# Shaping a minibinder against a Rickettsia connector protein

Let's begin with a tyrosine, set in a strand where hydrophobic side chains mingle with nearby aspartates. It belongs to our target, a phage gp6-like head-tail connector family protein from Rickettsia.

Here is the target: MFKKNNFQITKIFPQEVWSLEQVKNYMRVEANYDDDLILGLIDAAITAAENFTKLNFISKQIKFVCNIYGKREFLLKYNPVLRILKVTKKFKDQENEITLDDYVIDQNILALTKSLNNEELTVEYISGYDKDNIPHAIKHGIMLHIAEMYDRQAQNCVGLSKEVKNLYLPYRNIRM

And here is our starting minibinder, 71 residues long: HSELEEAISIIYPARRIVRAKIKRLLAEDDEEDDEEAKKEREAELKFYFKMLRKVRDILDELEKEYEKLNQ

Computed backbone of the complex, before any changes:
């Protein structure tokens, strides 16, 4: 883990989309003795989906700090950007909030009306989705992946199935 | 149904135009301009930032209504 990252995850929100009961109903599992296993599979499937797509389906609060002069555009890592919480600039000990008129976020690029001039930029934002806005293909792919892992025969297969990958491919973030 | 599709098809080019104007303004060299030119660029960026937010809000609402009518 490198310490030169200008991005810091400051909070990870609990997910409210793939509950144990919904997953058990999907798989037609009535018994409780696999509950801890299924909870682990939910986490694993979400992580796999996030790694494959480079999107955060579990919302995270991020703090970005930058000292680069002469720039008006900044790439915000951790996709997608759901909302900006606060944008501030600091010169010595004076900190001022940049208002909505003076910035915009579009396709994960933060743009400012003014270049930084010997100032430190701090951006606090949420990366992720509101639960109702998670794409249906992602919801289905995660459920399918959980069911595939729960089947002991399918668990011997490495990685994501073709069906799951096909559900995720349209949402794969290839921004560079 | 078809009216929503038509509205969305009109708003997408508007978003593209606003994005293009923002990109042009951001690409201008800020360090060589006098102070009056910088202030004019800032004002134009403020205007197009506002327009981009409005266009995105409209698209979000139209796309939500379109999805409600589809199945």
């Amino acid at each position: 883990m490198f310490k030169k990252n200008n991005f810091q995850i400051t909070k990870i929100f609990p997910q409210e989309v793939w509950s144990l009961e919904q997953v058990k109903n999907y798989m037609r599992v009535e018994a409780n003795y696999d509950d801890d296993l299924i909870l682990g599979l939910i986490d694993a499937a979400i992580t796999a989906a996030e790694n494959f797509t480079k999107l955060n389906f579990i919302s995270k609060q991020i703090k970005f700090v930058c000292n680069i002069y002469g720039k008006r555009e900044f790439l915000l890592k951790y996709n997608p950007v759901l909302r900006i919480l606060k944008v501030t600039k600091k010169f010595k000990d004076q900190e001022n909030e940049i208002t909505l008129d003076d910035y915009v976020i579009d396709q994960n690029i933060l743009a400012l009306t003014k270049s930084l001039n010997n100032e430190e930029l701090t951006v606090e934002y949420i990366s992720g989705y509101d639960k109702d806005n998670i794409p249906h293909a992602i919801k289905h792919g995660i459920m399918l992946h959980i069911a595939e892992m729960y089947d002991r025969q399918a668990q011997n297969c490495v990685g994501l199935s073709k069906e799951v990958k096909n559900l995720y491919l349209p949402y794969r973030n290839i921004r560079m | 149904h078809s009216e929503l599709e038509e509205a969305i098809s009109i708003i997408y080019p508007a978003r593209r135009i606003v994005r293009a104007k923002i990109k042009r303004l951001l690409a201008e060299d800020d360090e060589e301009d006098d102070e009056e030119a910088k202030k004019e660029r800032e004002a134009e960026l403020k205007f197009y930032f506002k327009m981009l937010r409005k266009v995105r809000d409209i698209l979000d609402e139209l796309e939500k209504e379109y999805e409600k009518l589809n199945q």

Every complex here is modelled, and every outcome is computed from those models rather than measured.

The binder's second helix lies across the site, with F49 against that tyrosine, target Y103. The first helix and the following loop reach target R72. Each variant is made from the running best and compared with it. Mutations, and any residues I don't assign to the target, belong to the binder.

## 1. L26Y, K46R, R53K

L26 rests on target R72 and E73, K46 forms a salt bridge with target D102, and R53 hydrogen-bonds to the target backbone at L100 and Y103. Mutating all three is predicted to destabilize the complex greatly, and no reliable pose emerges. Lysine may be unable to reproduce arginine's spread of hydrogen bonds, but we can't separate the mutations.

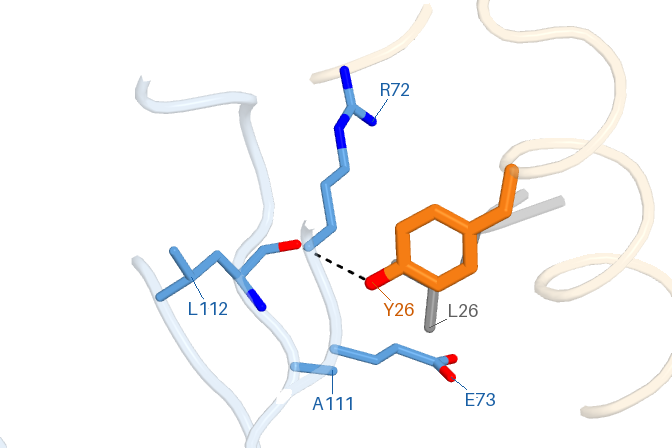
L26Y beside target R72 and E73, with the old side chain gray, the new one orange and target residues blue. Here and below, any dashes link polar atoms that lie close in one sampled model; the text counts only contacts that most of the models share.

## 2. E28K, K46E

Now we reverse two charges. E28, in the loop, hydrogen-bonds through its backbone to target R72, while K46 pairs with target D102. The calculation strongly disfavors this variant and cannot place it with confidence. Repulsion is a plausible reason, since each new side chain would face a charge of its own sign.

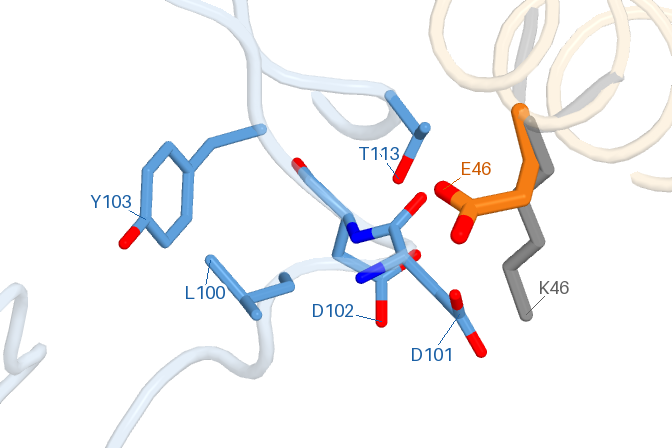
K46E, laid onto the earlier pose, near target D101 and D102.

## 3. R41F, F49Y, R56H

R41 sits near the like-charged target R72, F49 nestles among target D102 to V104 and A111 to T113, and R56 bonds to the backbone of target I105. The predicted result is a large destabilization.

Locally, things look reasonable: F41 leans on target R72, Y49 hydrogen-bonds to the backbone of target L112, and H56 to target D106. But the binder shifts, losing hydrogen bonds from L26 and E28 to target R72 and from D30 to target S115. Perhaps making room for the tyrosine's hydroxyl costs more than the new bonds return.

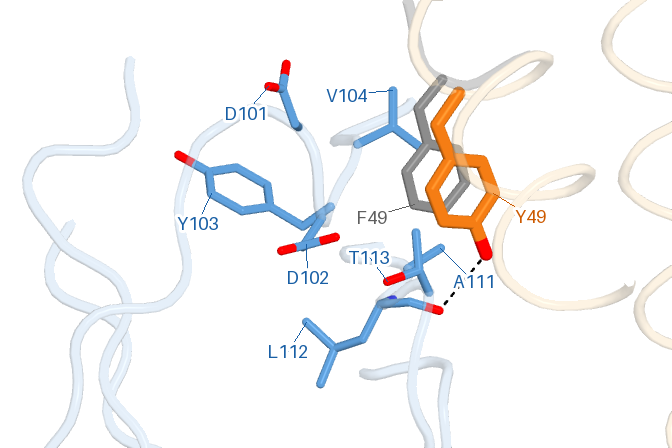
F49Y among target Y103, V104, A111 and L112.

## 4. L25V, E42R

L25 offers its backbone to target R72, and E42 lies against target K114. This pair of mutations is heavily disfavored, leaving the pose uncertain. Arginine would bring positive charge up to a lysine, and valine suits a helix less well than leucine, so either could contribute.

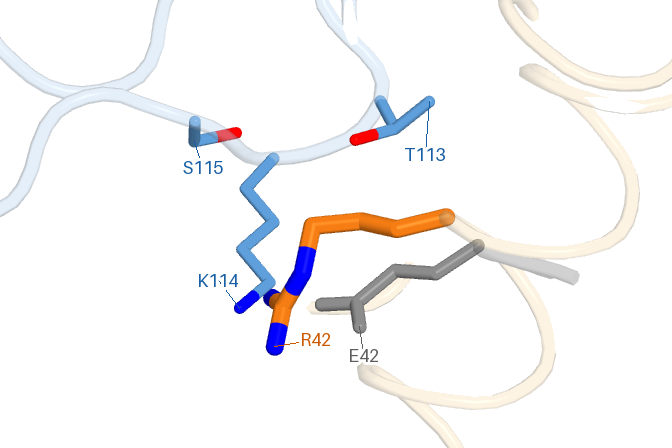
E42R, laid onto the earlier pose, near target K114.

## 5. R56N, K64I, E67D

Move along the second helix. R56 bonds to the backbone of target I105, whereas K64 and E67 have no lasting contact. Together these mutations are predicted to stabilize the complex, and all three enter the running best.

N56 now hydrogen-bonds to target D106, and I64 rests on target N133. D67 meets target P135 and H136, bonding to the histidine's backbone. Elsewhere, K46, L52 and Q71 gain contact with target D101, V104 and H136, respectively, while R19 leaves target Q107. The benefit probably comes from extending the interface to the helix's far end, though no single mutation can take the credit.

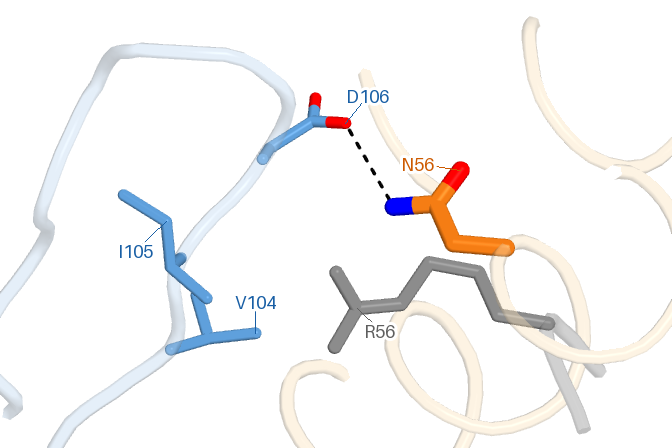
R56N beside target I105 and D106.

## 6. V18I, E40S, K46R

V18 and E40 make no steady contact, while K46 touches target D101 and pairs with target D102. Predicted stability is essentially unchanged, so we keep variant 5. I18 and S40 still don't engage the target. R46 preserves the lysine's contacts but approaches the positive target K114. Arginine appears to be tolerated here.

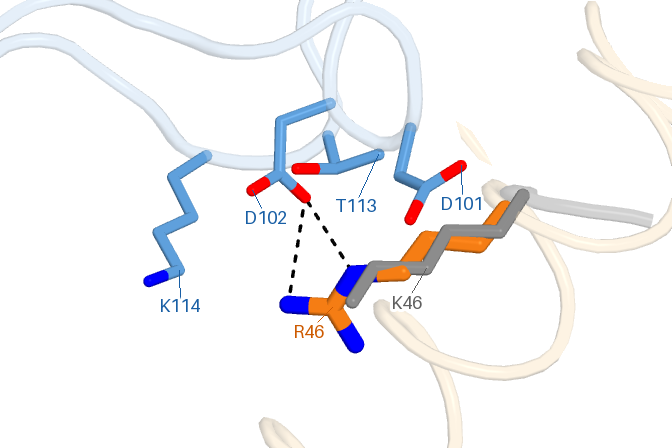
K46R with target D101, D102 and K114.

## 7. K46N, I64Q

Here amides replace K46, at the target's acidic D101 and D102, and I64, on target N133. The calculation disfavors this by a wide margin, with no dependable pose. Asparagine cannot make a salt bridge, which is a likely cost, and losing the isoleucine's packing may add to it.

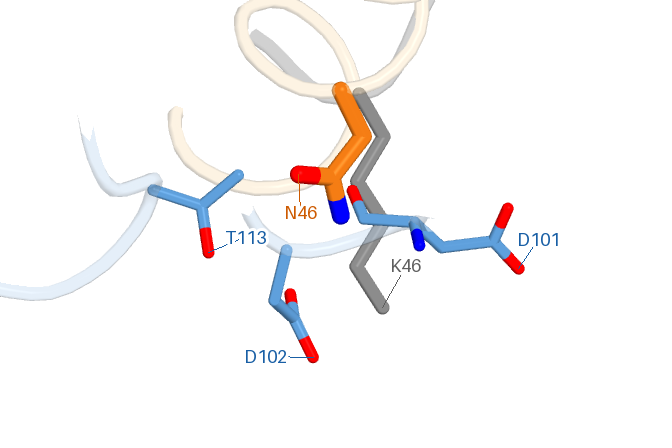
K46N, laid onto the earlier pose, near target D101 and D102.

## 8. L26Y, L45K, K68N

L26 covers target R72 and E73, L45 lies on target T113, and K68 only grazes target H136. The variant is predicted to destabilize the complex severely, and its placement is unresolved. I suspect the leucine replacements, since one adds bulk and the other puts a charge into a packing contact.

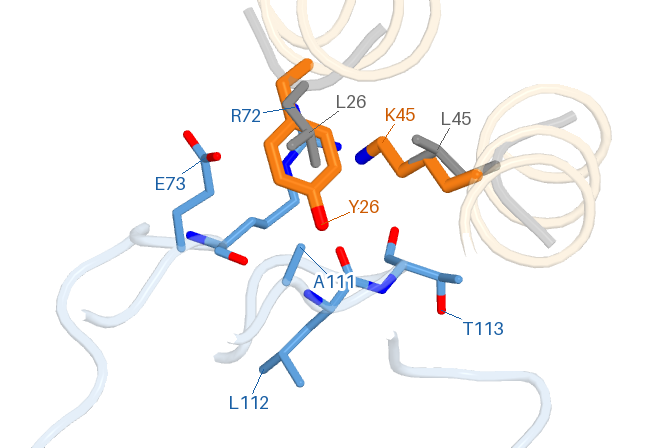
L26Y and L45K, laid onto the earlier pose, with target R72, E73 and T113.

## 9. F49L, R53K, D67M

F49 fills the patch around target Y103, R53 bonds to the target backbone nearby, and D67 holds target H136. The calculation comes down strongly against these mutations and offers no trustworthy pose. Leucine would cover less surface than the ring, and methionine lacks aspartate's hydrogen-bonding oxygens, so several anchors may weaken at once.

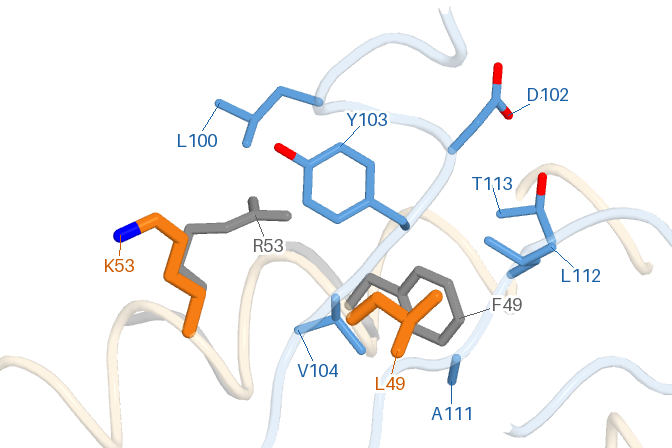
F49L and R53K, laid onto the earlier pose, near target L100, Y103 and V104.

## 10. E28Y, L45V, Q71H

These mutations span the interface: E28 meets target R72, L45 target T113, and Q71 target H136. A large loss of stability is predicted. The model is too uncertain to show why, though a shorter valine might fall short of the threonine, and tyrosine removes a negative charge near the arginine.

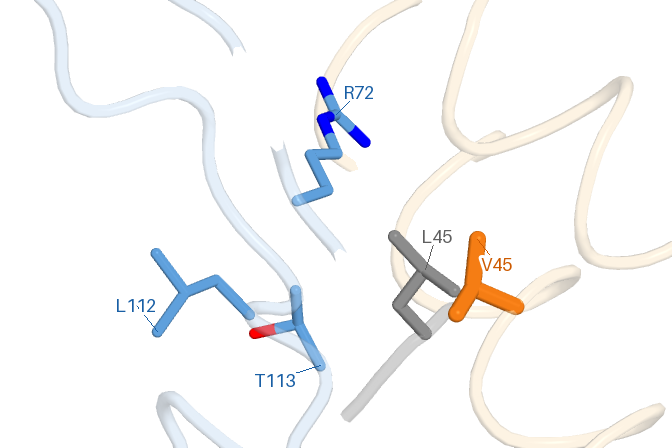
L45V beside target L112 and T113.

## 11. R19I, E42P

R19 reaches from the first helix to form a salt bridge with target D106, and E42 contacts target K114. This variant is strongly disfavored, with no settled arrangement. Isoleucine gives up the ion pair, and proline tends to disrupt helices, so both interface and fold may suffer.

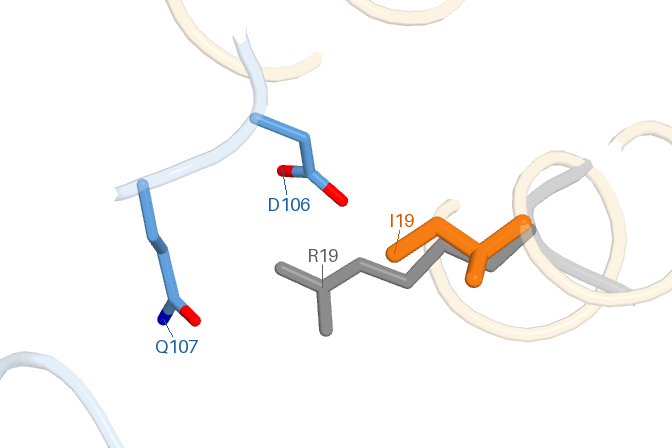
R19I, laid onto the earlier pose, near target D106 and Q107.

## 12. R19I, L26M

Again R19, the partner of target D106, becomes isoleucine, now alongside a milder mutation at L26, on target R72 and E73. The complex is predicted to be much less stable, and the pose is doubtful. Seeing this without the proline points toward the lost salt bridge, although methionine isn't cleared.

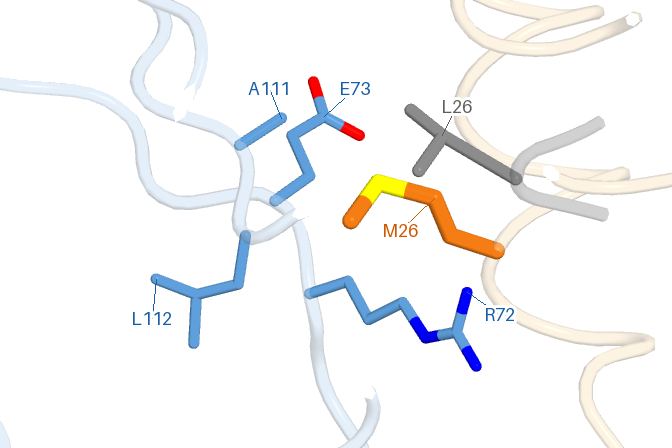
L26M beside target R72 and E73.

## 13. K46Y, L52V, Q71H

K46 pairs with target D102, L52 sits against target V104 and D106, and Q71 touches target H136. The calculation sharply disfavors the combination and finds no convincing pose. As with glutamate and asparagine, position 46 loses its positive charge, a plausible common cause. Shortening L52 could also loosen the packing.

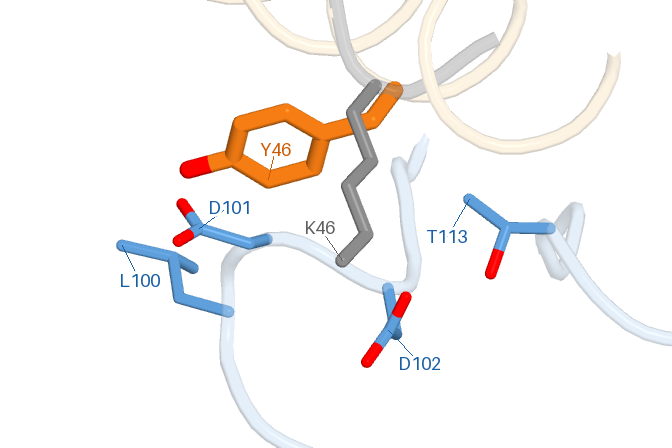
K46Y, laid onto the earlier pose, near target D101 and D102.

## 14. L26H, D67A

Consider the two ends of the site, with L26 on target R72 and E73, and D67 on target P135 and H136. These mutations are predicted to destabilize the complex, plainly but not drastically.

H26 keeps the leucine's contacts and adds hydrogen bonds to target E73 and the backbone of target L112. Around target R72, D29 gains a salt bridge, E28 loses its hydrogen bond, and R41 is no longer close. At the other end, A67 makes no steady contact and I64 leaves target N133. Releasing that end seems to outweigh the gains.

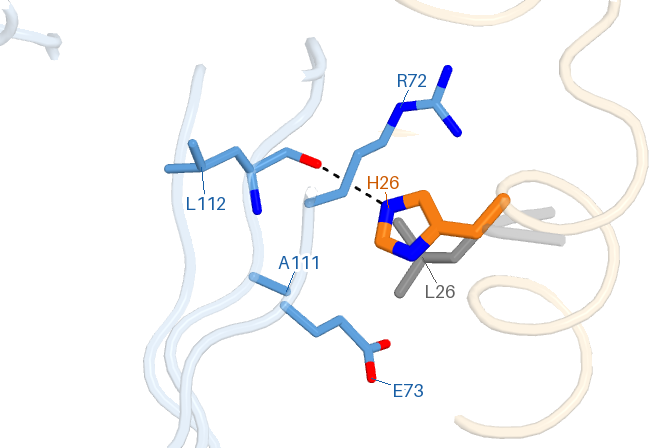
L26H with target R72, E73 and L112.

## 15. L25Q, E28H, R53M

In the running best, L25 just brushes target R72, E28 bonds to it through the backbone, and R53 bonds to the target backbone at L100 and Y103. This variant is heavily disfavored and cannot be reliably positioned. Methionine is long but has no side-chain hydrogen-bond donor, which may account for much of the loss.

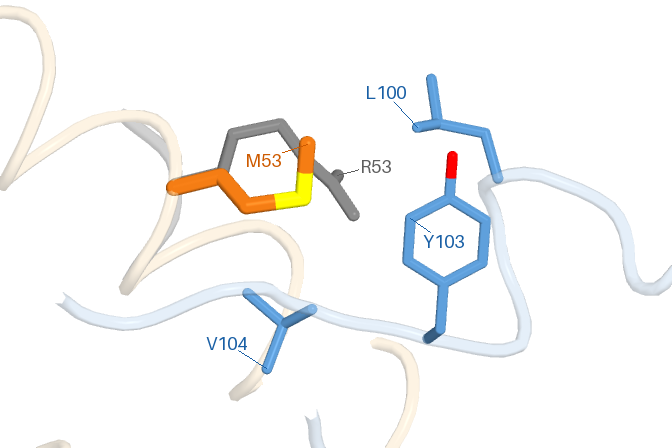
R53M, laid onto the earlier pose, near target L100 and Y103.

## 16. L25Q, R53V, Q71N

L25, at the edge of target R72, and R53, on the target backbone, now change along with Q71, on target H136. We get a large predicted destabilization and no credible pose. Lysine, methionine and valine at position 53 have all accompanied large losses, suggesting that arginine's guanidinium group matters, although it never changes alone.

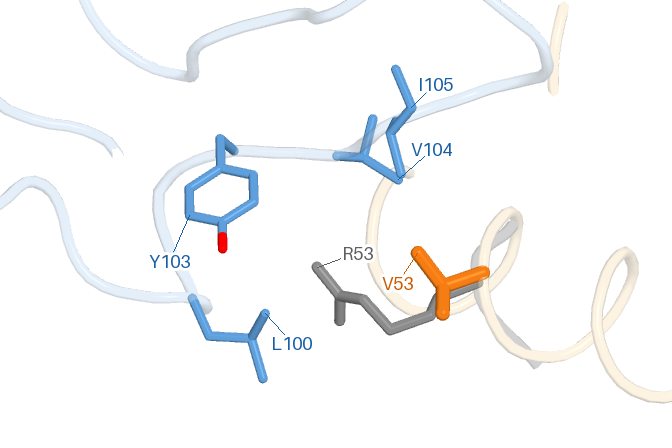
R53V, laid onto the earlier pose, near target L100, Y103 and V104.

## 17. K46R, D60Q

K46 engages target D101 and D102, while D60 has no steady partner. The calculation favors this variant, and both mutations join the running best.

R46 keeps the packing and salt bridge, Q60 still makes no steady contact, and D30 loses a salt bridge with target R72. These contacts don't explain the gain. Since K46R brings no net benefit in variant 6, removing a negative charge near an acidic surface may be what helps, but D60Q is never tested alone.

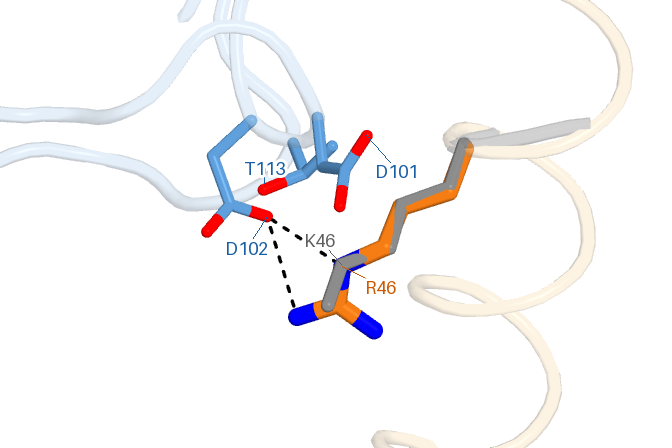
K46R beside target D101, D102 and T113.

## What the target asks for

The best design overall is variant 17, which carries K46R, R56N, D60Q, K64I and E67D and is predicted to form a more stable complex than the start.

Here is its sequence: HSELEEAISIIYPARRIVRAKIKRLLAEDDEEDDEEAKKEREAELRFYFKMLRKVNDILQELEIEYDKLNQ

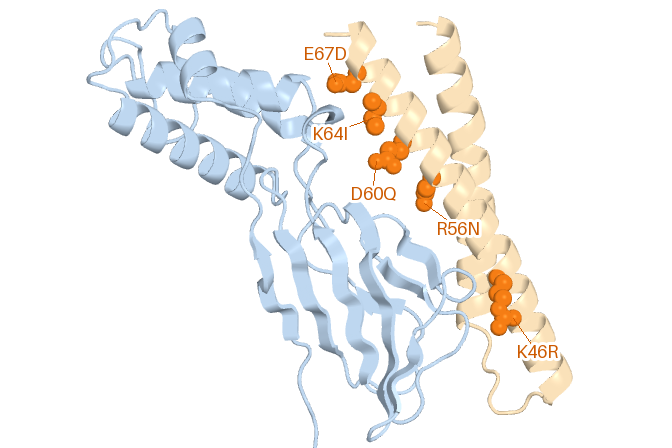
The final complex, with the target pale blue, the binder pale orange and side chains that differ from the start as orange spheres.

So what do the predictions favor? At the center, they favor phenylalanine at 49, against target Y103 and its neighbors, flanked by leucines at 45 and 52. Around it, they favor positive side chains: arginine at 19 for target D106, arginine or lysine at 46 for target D102, and arginine at 53 for the target backbone. Asparagine at 56 offers a further hydrogen bond to target D106.

They also favor holding both ends of the site. At one, L26 and the backbone of E28 meet target R72. At the other, isoleucine at 64 rests on target N133, while aspartate at 67 and glutamine at 71 hydrogen-bond to target H136.

Because the mutations come in groups, each preference is an inference. With that caution, the predictions advise against removing the positive charges at 19 and 46, replacing R53, reshaping the hydrophobic center, facing target charges with like ones, or buying a new hydrogen bond at the price of either end of the interface.